The target was a bacterial GTPase: MAASFREILMGLVEGVEGGAAATLMGMDGISVEQYMKAGGYDVETVGVEYGKVIDEIRKASSLLDLGSVEEVMVATAASDLLLRMATQDYYIAFVLSHGSNMGKARYLMRKAAEAASVELV

The starting antibody Fv, with heavy (HC) and light (LC) chains each numbered sequentially: VH: QVQLVQSGAEVKKPGASVKVSCKASGYTFTNRLMNWMRQAPGQGLEWMGWIKPYSGETTYADKFQGRVTFTLDTSISTAYMELSRLRSDDTAVYYCARGRGSSRHSILDYWGQGTLVTVSS VL: DVVMTQSPLSLPVTLGQPASISCRSSQSLLYRNLGNYLHWYLQKPGQSPQLLIYVASKRASGVPDRFSGSGSGTDFTLKISRVEAEDVGVYYCMQNLHLPLTFGQGTKLEIK

Structure prediction before any mutation:
Amino acid sequence: MAASFREILMGLVEGVEGGAAATLMGMDGISVEQYMKAGGYDVETVGVEYGKVIDEIRKASSLLDLGSVEEVMVATAASDLLLRMATQDYYIAFVLSHGSNMGKARYLMRKAAEAASVELV
Amino acid sequence: QVQLVQSGAEVKKPGASVKVSCKASGYTFTNRLMNWMRQAPGQGLEWMGWIKPYSGETTYADKFQGRVTFTLDTSISTAYMELSRLRSDDTAVYYCARGRGSSRHSILDYWGQGTLVTVSS
Amino acid sequence: DVVMTQSPLSLPVTLGQPASISCRSSQSLLYRNLGNYLHWYLQKPGQSPQLLIYVASKRASGVPDRFSGSGSGTDFTLKISRVEAEDVGVYYCMQNLHLPLTFGQGTKLEIK
């Protein structure tokens, strides 16, 4: 039995110490599902804004003939953000506390994206 | 394949209640918002509200608040809409439609076949 | 409630000719300068509504490219470049930025 999107995102966020919130987003800017460990995160806005960033990176990658974009990591002073394409049209944005285990986060993101892709068009 | 199959047509008297079922298949039931709409004969569409299948959280349009109840049986991937204190102007085709995800901005991508409810003395 | 106003309400069209349907909302549907939460549905005779265009301009899967959507804010347009017999039905715009979700009155497209 396939895990639900919410279960997938919950497993991701809870599986990394420092995991704060995650959202499954369409490239059209519409959120599919989200999960937050604690309130106060506007993870939908994070996903929308960074969906624009993904789109620009895809344009640059295409221009340079580098193939498809798979993941993007953004490190800021307050938080780290990991973005991973689940399909051509959908991606997961994962917000983590600064200093989180990024190796584990990237691994779990790959698994989450793979699991989510089963039910995405 | 994604299907939403609704219960059959019903004839009711004013003051009665009706409960329409919507059985989902072809996807993980808890991944998608379930919306309810109605359409009076020869007229347009009217949104009644939604239920989030993962949490059971409901939102009802103000017009129906107090008369409509959405429920679920997740073990059989089925959503229910119950409308009470029926009036003749509740005669309509009632539709369920799933969202593309479970977020509040989700797009209605698949609709059930509709259930005609006729309210007459 | 956001009022969605469609024009025209009845649209007889000659086969092969273009058609245009207007939808106006009483409030802006533009979310953070990112996208317009305005969607178009077609209800063919005797059928349930089906998604045609979403976020103002994107075609749903399987929708022919003769359908296009445009507009922003409060004014939106659905265009059919060359009407075919299978395009007959009632077209609805719908917004999902504000609660409650609201639909336009519908535009009935018929072949002359």

All structures and effects on binding were computed rather than measured.

The first mutant, HC Y27G, Y54W and S102R, was predicted to bind worse than its parent, the starting design. HC Tyr27 had grazed target Glu119, HC Tyr54 had rested against target Arg6 and Glu7, and HC Ser102 had hydrogen-bonded to the target's Val32 backbone and Glu33. No reliable pose emerged to show which mutation mattered.

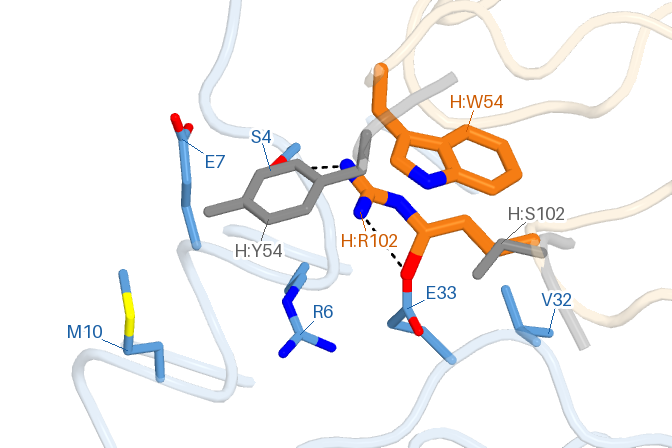
HC S102R and Y54W near target Arg6, Glu7, Val32 and Glu33, with old side chains gray, new ones orange and target residues blue. Only one of the repeated predictions is pictured each time, with dashes for its possible hydrogen bonds; the discussion ignores those that don't recur across predictions.

HC R100K with LC Y54N also gave a predicted loss. HC Arg100 had formed a salt bridge with target Asp28 and a hydrogen bond with target Tyr90, while LC Tyr54 had leaned on that aspartate. Lysine keeps the charge but lacks arginine's flat, hydrogen-bonding guanidinium group. That may have mattered, although the mutant could not be placed confidently.

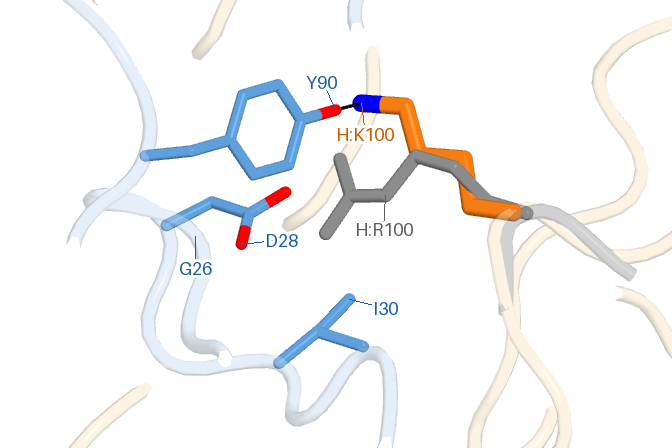
HC R100K near target Asp28, Ile30 and Tyr90.

HC T28W, N31Y and S103T together came out behind in the prediction. The original residues had hydrogen-bonded to the target at Glu119, the Phe5 backbone and the Ser31 backbone, respectively. Larger side chains may have crowded these close approaches, but the new contacts remained uncertain.

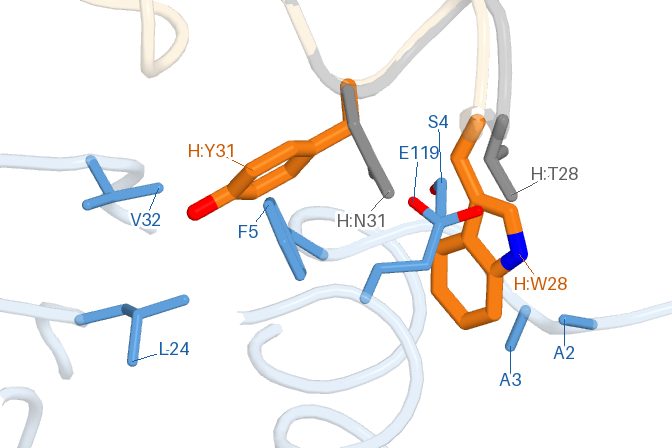
HC N31Y and T28W, overlaid on the parent's pose, near target Ser4, Phe5 and Glu119.

Combining HC R100Y and S102H was predicted to impair binding. Tyrosine could not supply the charge that had paired with target Asp28, and histidine brought a ring where serine had fitted beside target Val32 and Glu33. Without a dependable pose, either explanation remained possible.

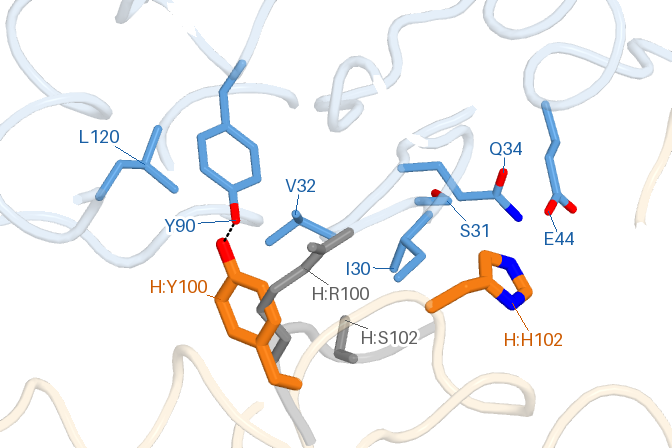
HC R100Y and S102H near target Ile30, Val32 and Tyr90.

HC G101I alone was predicted to bind worse. The glycine had only brushed target Val32, and the mutant had no trustworthy placement. Glycine takes little room and permits unusual backbone angles, so a branched side chain may have distorted the CDR-H3 loop.

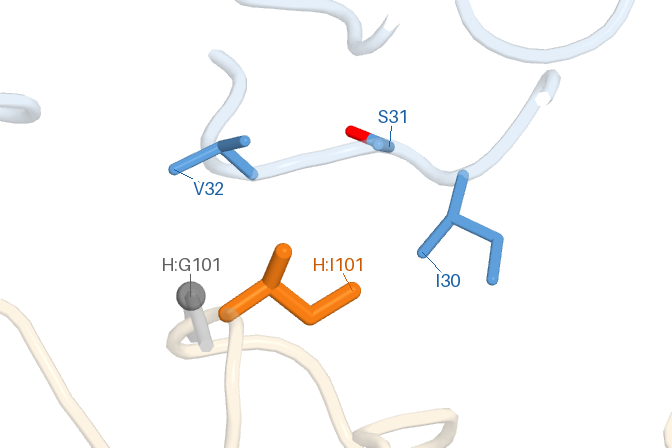
HC G101I near target Ile30, Ser31 and Val32.

A predicted loss also followed HC R32K and S106Y with LC Y31F. HC Arg32 had hydrogen-bonded to the target's Glu119 backbone, whereas HC Ser106 had merely skimmed target Ile30, and LC Tyr31 target Glu44 and Thr45. The modelled complex was too uncertain to explain the result.

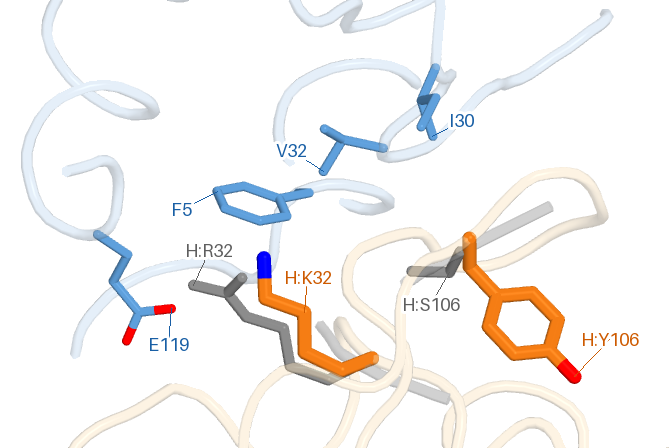
HC R32K and S106Y, overlaid on the parent's pose, near target Phe5, Ile30 and Glu119.

HC T28L with S102V was predicted to bind better and became the parent. Both positions traded side-chain hydrogen bonds for packing, HC Leu28 against target Ser4 and Glu119, and HC Val102 against target Glu33. Their backbone hydrogen bonds survived. The added packing perhaps outweighed the loss of contacts from HC His105 to target Glu44 and from LC Tyr54 and Lys58 to target Asp28, but neither mutation could be credited separately.

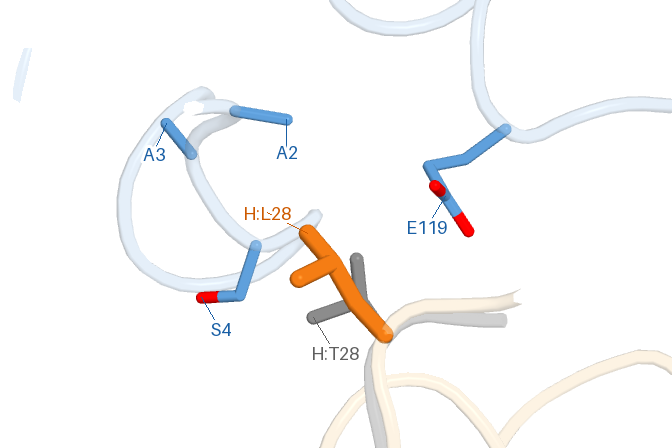
HC T28L near target Ala2, Ser4 and Glu119.

LC N33S left predicted binding about the same, so the parent stayed. The asparagine had lacked a steady contact, while serine hydrogen-bonded to target Glu49. LC Tyr54 and Lys58 returned to target Asp28, but LC Tyr37 lost its hold on target Gly29 and Ile30, suggesting that gains and losses cancelled.

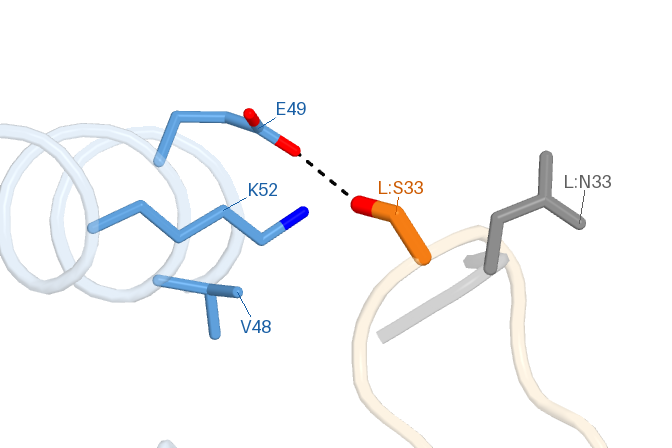
LC N33S, with the parent overlaid on the new pose, near target Val48, Glu49 and Lys52.

HC S103G with I107N came out behind in the prediction. Glycine gave up serine's packing and hydrogen bond at target Ser31, and asparagine hardly reached target Ile30, against which isoleucine had nestled. A polar amide is a poor partner for that hydrophobic side chain, though either mutation could have caused the loss.

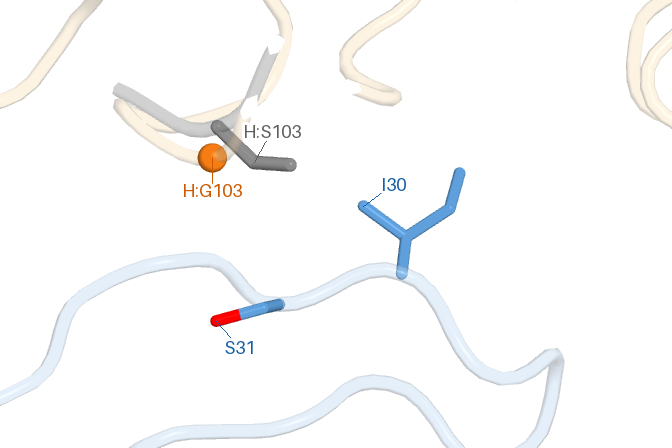
HC S103G near target Ile30 and Ser31.

HC V102S with LC N33S and G35N brought a predicted gain, and all three were carried forward. HC Ser102 recovered its hydrogen bond to target Glu33. LC Ser33 made no lasting contact, but LC Asn35 bonded to the target's Gly29 backbone, where glycine had offered nothing steady. HC His105 and LC Tyr31 and Tyr37 engaged target Glu44, while hydrogen bonds from HC Arg100 to target Tyr90 and from LC Tyr37 to target Gly29 disappeared. The new polar contacts plausibly helped, although individual contributions were unresolved.

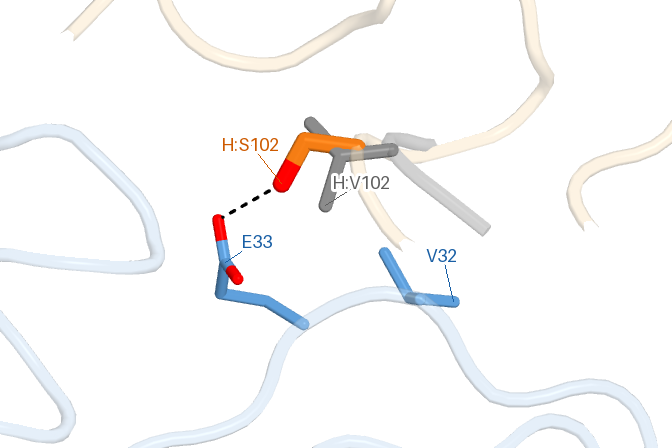
HC V102S near target Val32 and Glu33.

LC Y37L was predicted to improve binding and was kept. Tyrosine had hydrogen-bonded to target Glu44, whereas leucine settled against target Ile30, a hydrophobic match that probably contributed. Neighbours adjusted too. LC Tyr31 now hydrogen-bonded to target Glu44 as HC His105 let go, HC Arg100 switched from packing against target Ile30 to bonding with its backbone, and HC Asn31 gained a hydrogen bond to target Glu119.

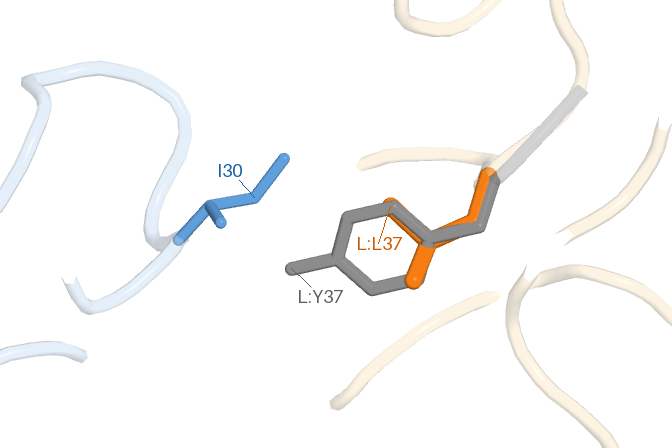
LC Y37L, with the parent overlaid on the new pose, near target Ile30.

HC N31I with LC Y31V and R32Y was predicted to bind far worse. These mutations removed the amide that had bonded to the target's Phe5 backbone and Glu119, the hydroxyl at target Glu44, and the arginine lying along target Thr45 and Val48. Lost hydrogen bonding was a likely cause, though no credible pose was available to check.

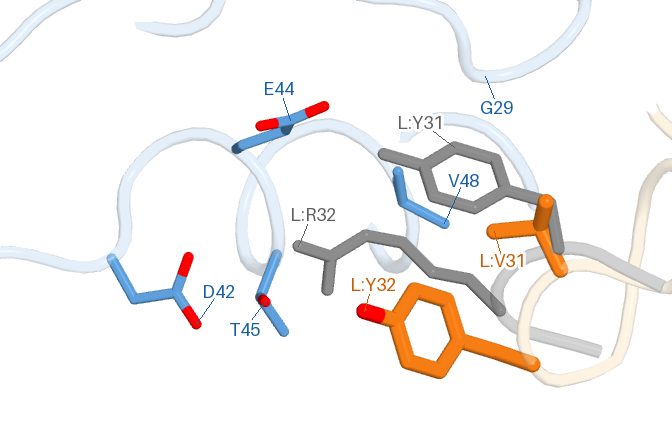
LC R32Y and Y31V, overlaid on the parent's pose, near target Glu44, Thr45 and Val48.

HC R100Q, H105I and I107Q produced a predicted loss. HC Gln100 hydrogen-bonded to target Tyr90 but lacked the salt bridge to target Asp28. At target Ile30, HC Ile105 packed more closely than histidine had, while HC Gln107 kept only a glancing contact. HC Ser103 also released target Ser31. The new contacts apparently did not make up for the old.

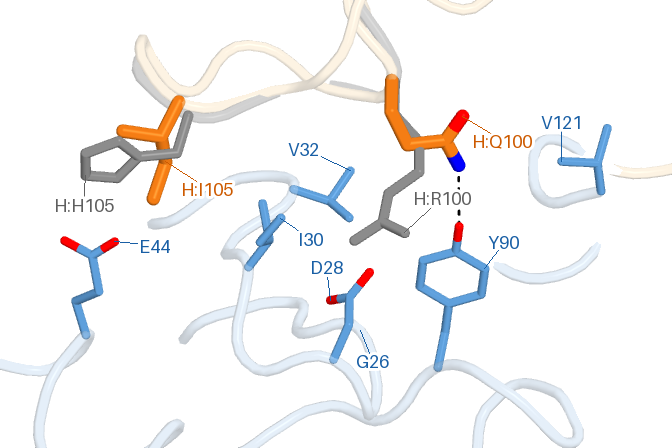
HC R100Q and H105I near target Asp28, Ile30, Glu44 and Tyr90.

HC N31L with LC R32N came out far behind in the prediction and yielded no convincing pose. Leucine resembles asparagine in size but could not reproduce its hydrogen bonds to target Phe5 and Glu119. LC Asn32 was perhaps too short to reach target Thr45 and Val48 as arginine had.

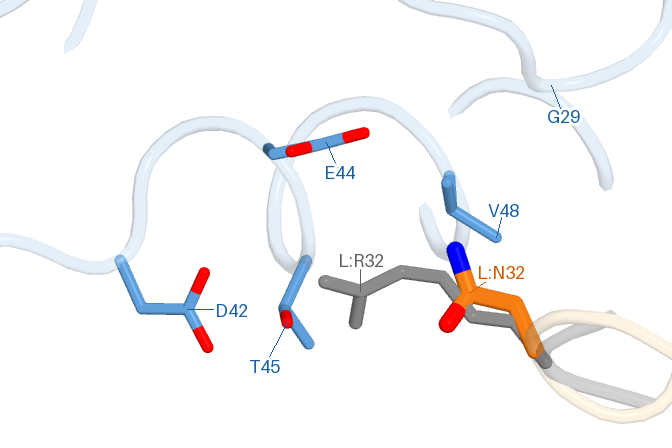
LC R32N, overlaid on the parent's pose, near target Asp42, Thr45 and Val48.

HC G101K caused a large predicted loss. Unlike glycine, lysine formed a salt bridge with target Asp28, bonded to the target's Ile30 backbone and lay against target Ile30 and Val32. However, HC Arg100 lost those same polar contacts, and HC Asn31 lost its bond to target Glu119. Lysine seemingly displaced its neighbour, which, with the isoleucine result, suggested that this position tolerated bulk poorly.

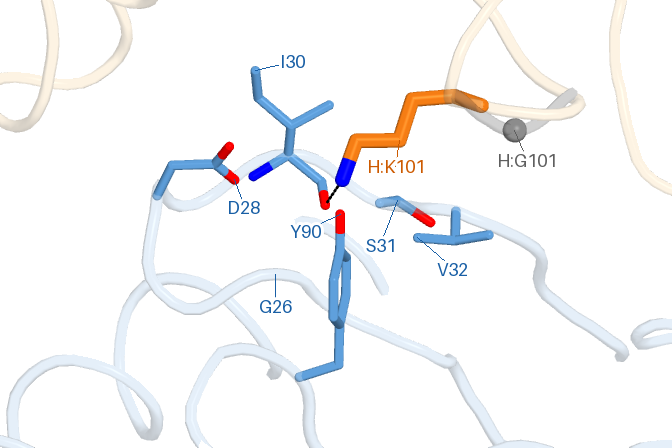
HC G101K near target Asp28, Ile30 and Val32.

The best design carried HC T28L and LC N33S, G35N and Y37L. It was predicted to bind far better than the start, with moderate confidence in its modelled interface.

Its sequence was: VH: QVQLVQSGAEVKKPGASVKVSCKASGYLFTNRLMNWMRQAPGQGLEWMGWIKPYSGETTYADKFQGRVTFTLDTSISTAYMELSRLRSDDTAVYYCARGRGSSRHSILDYWGQGTLVTVSS VL: DVVMTQSPLSLPVTLGQPASISCRSSQSLLYRSLNNLLHWYLQKPGQSPQLLIYVASKRASGVPDRFSGSGSGTDFTLKISRVEAEDVGVYYCMQNLHLPLTFGQGTKLEIK

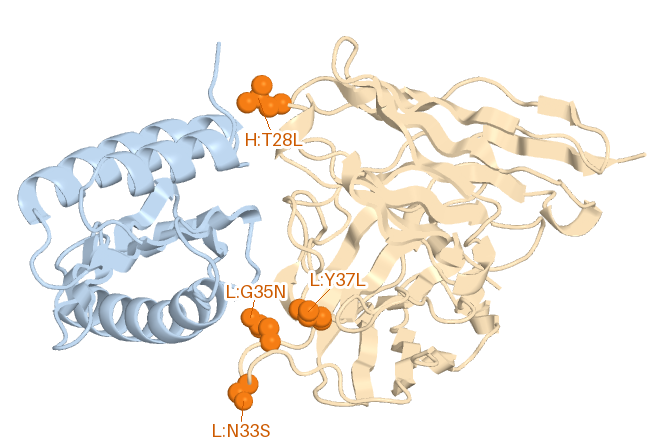
The whole final complex, with the target pale blue, the binder pale orange and side chains differing from the start as orange spheres.

Overall, the predictions favored a binder that gripped the target from Asp28 to Glu33. HC Arg100 supplied positive charge for target Asp28, whose backbone LC Asn35 bonded in the final model. Hydrophobic HC Ile107 and LC Leu37 covered target Ile30, and small, polar HC Ser102 and Ser103 hydrogen-bonded along target Ser31 to Glu33. Around this core, the favored design placed HC Leu28, Asn31 and Arg32 at target Glu119, with the amide also reaching target Phe5. Along a target helix, it offered the LC Tyr31 hydroxyl to Glu44, long LC Arg32 to Thr45, and nonpolar LC Leu34 to Val48 and Lys52.

The predictions disfavored bulky replacements for HC Gly101. On the evidence of combined mutations only, they also argued against replacing HC Arg100, making HC Ile107 polar, and especially giving up HC Asn31 and LC Arg32 together.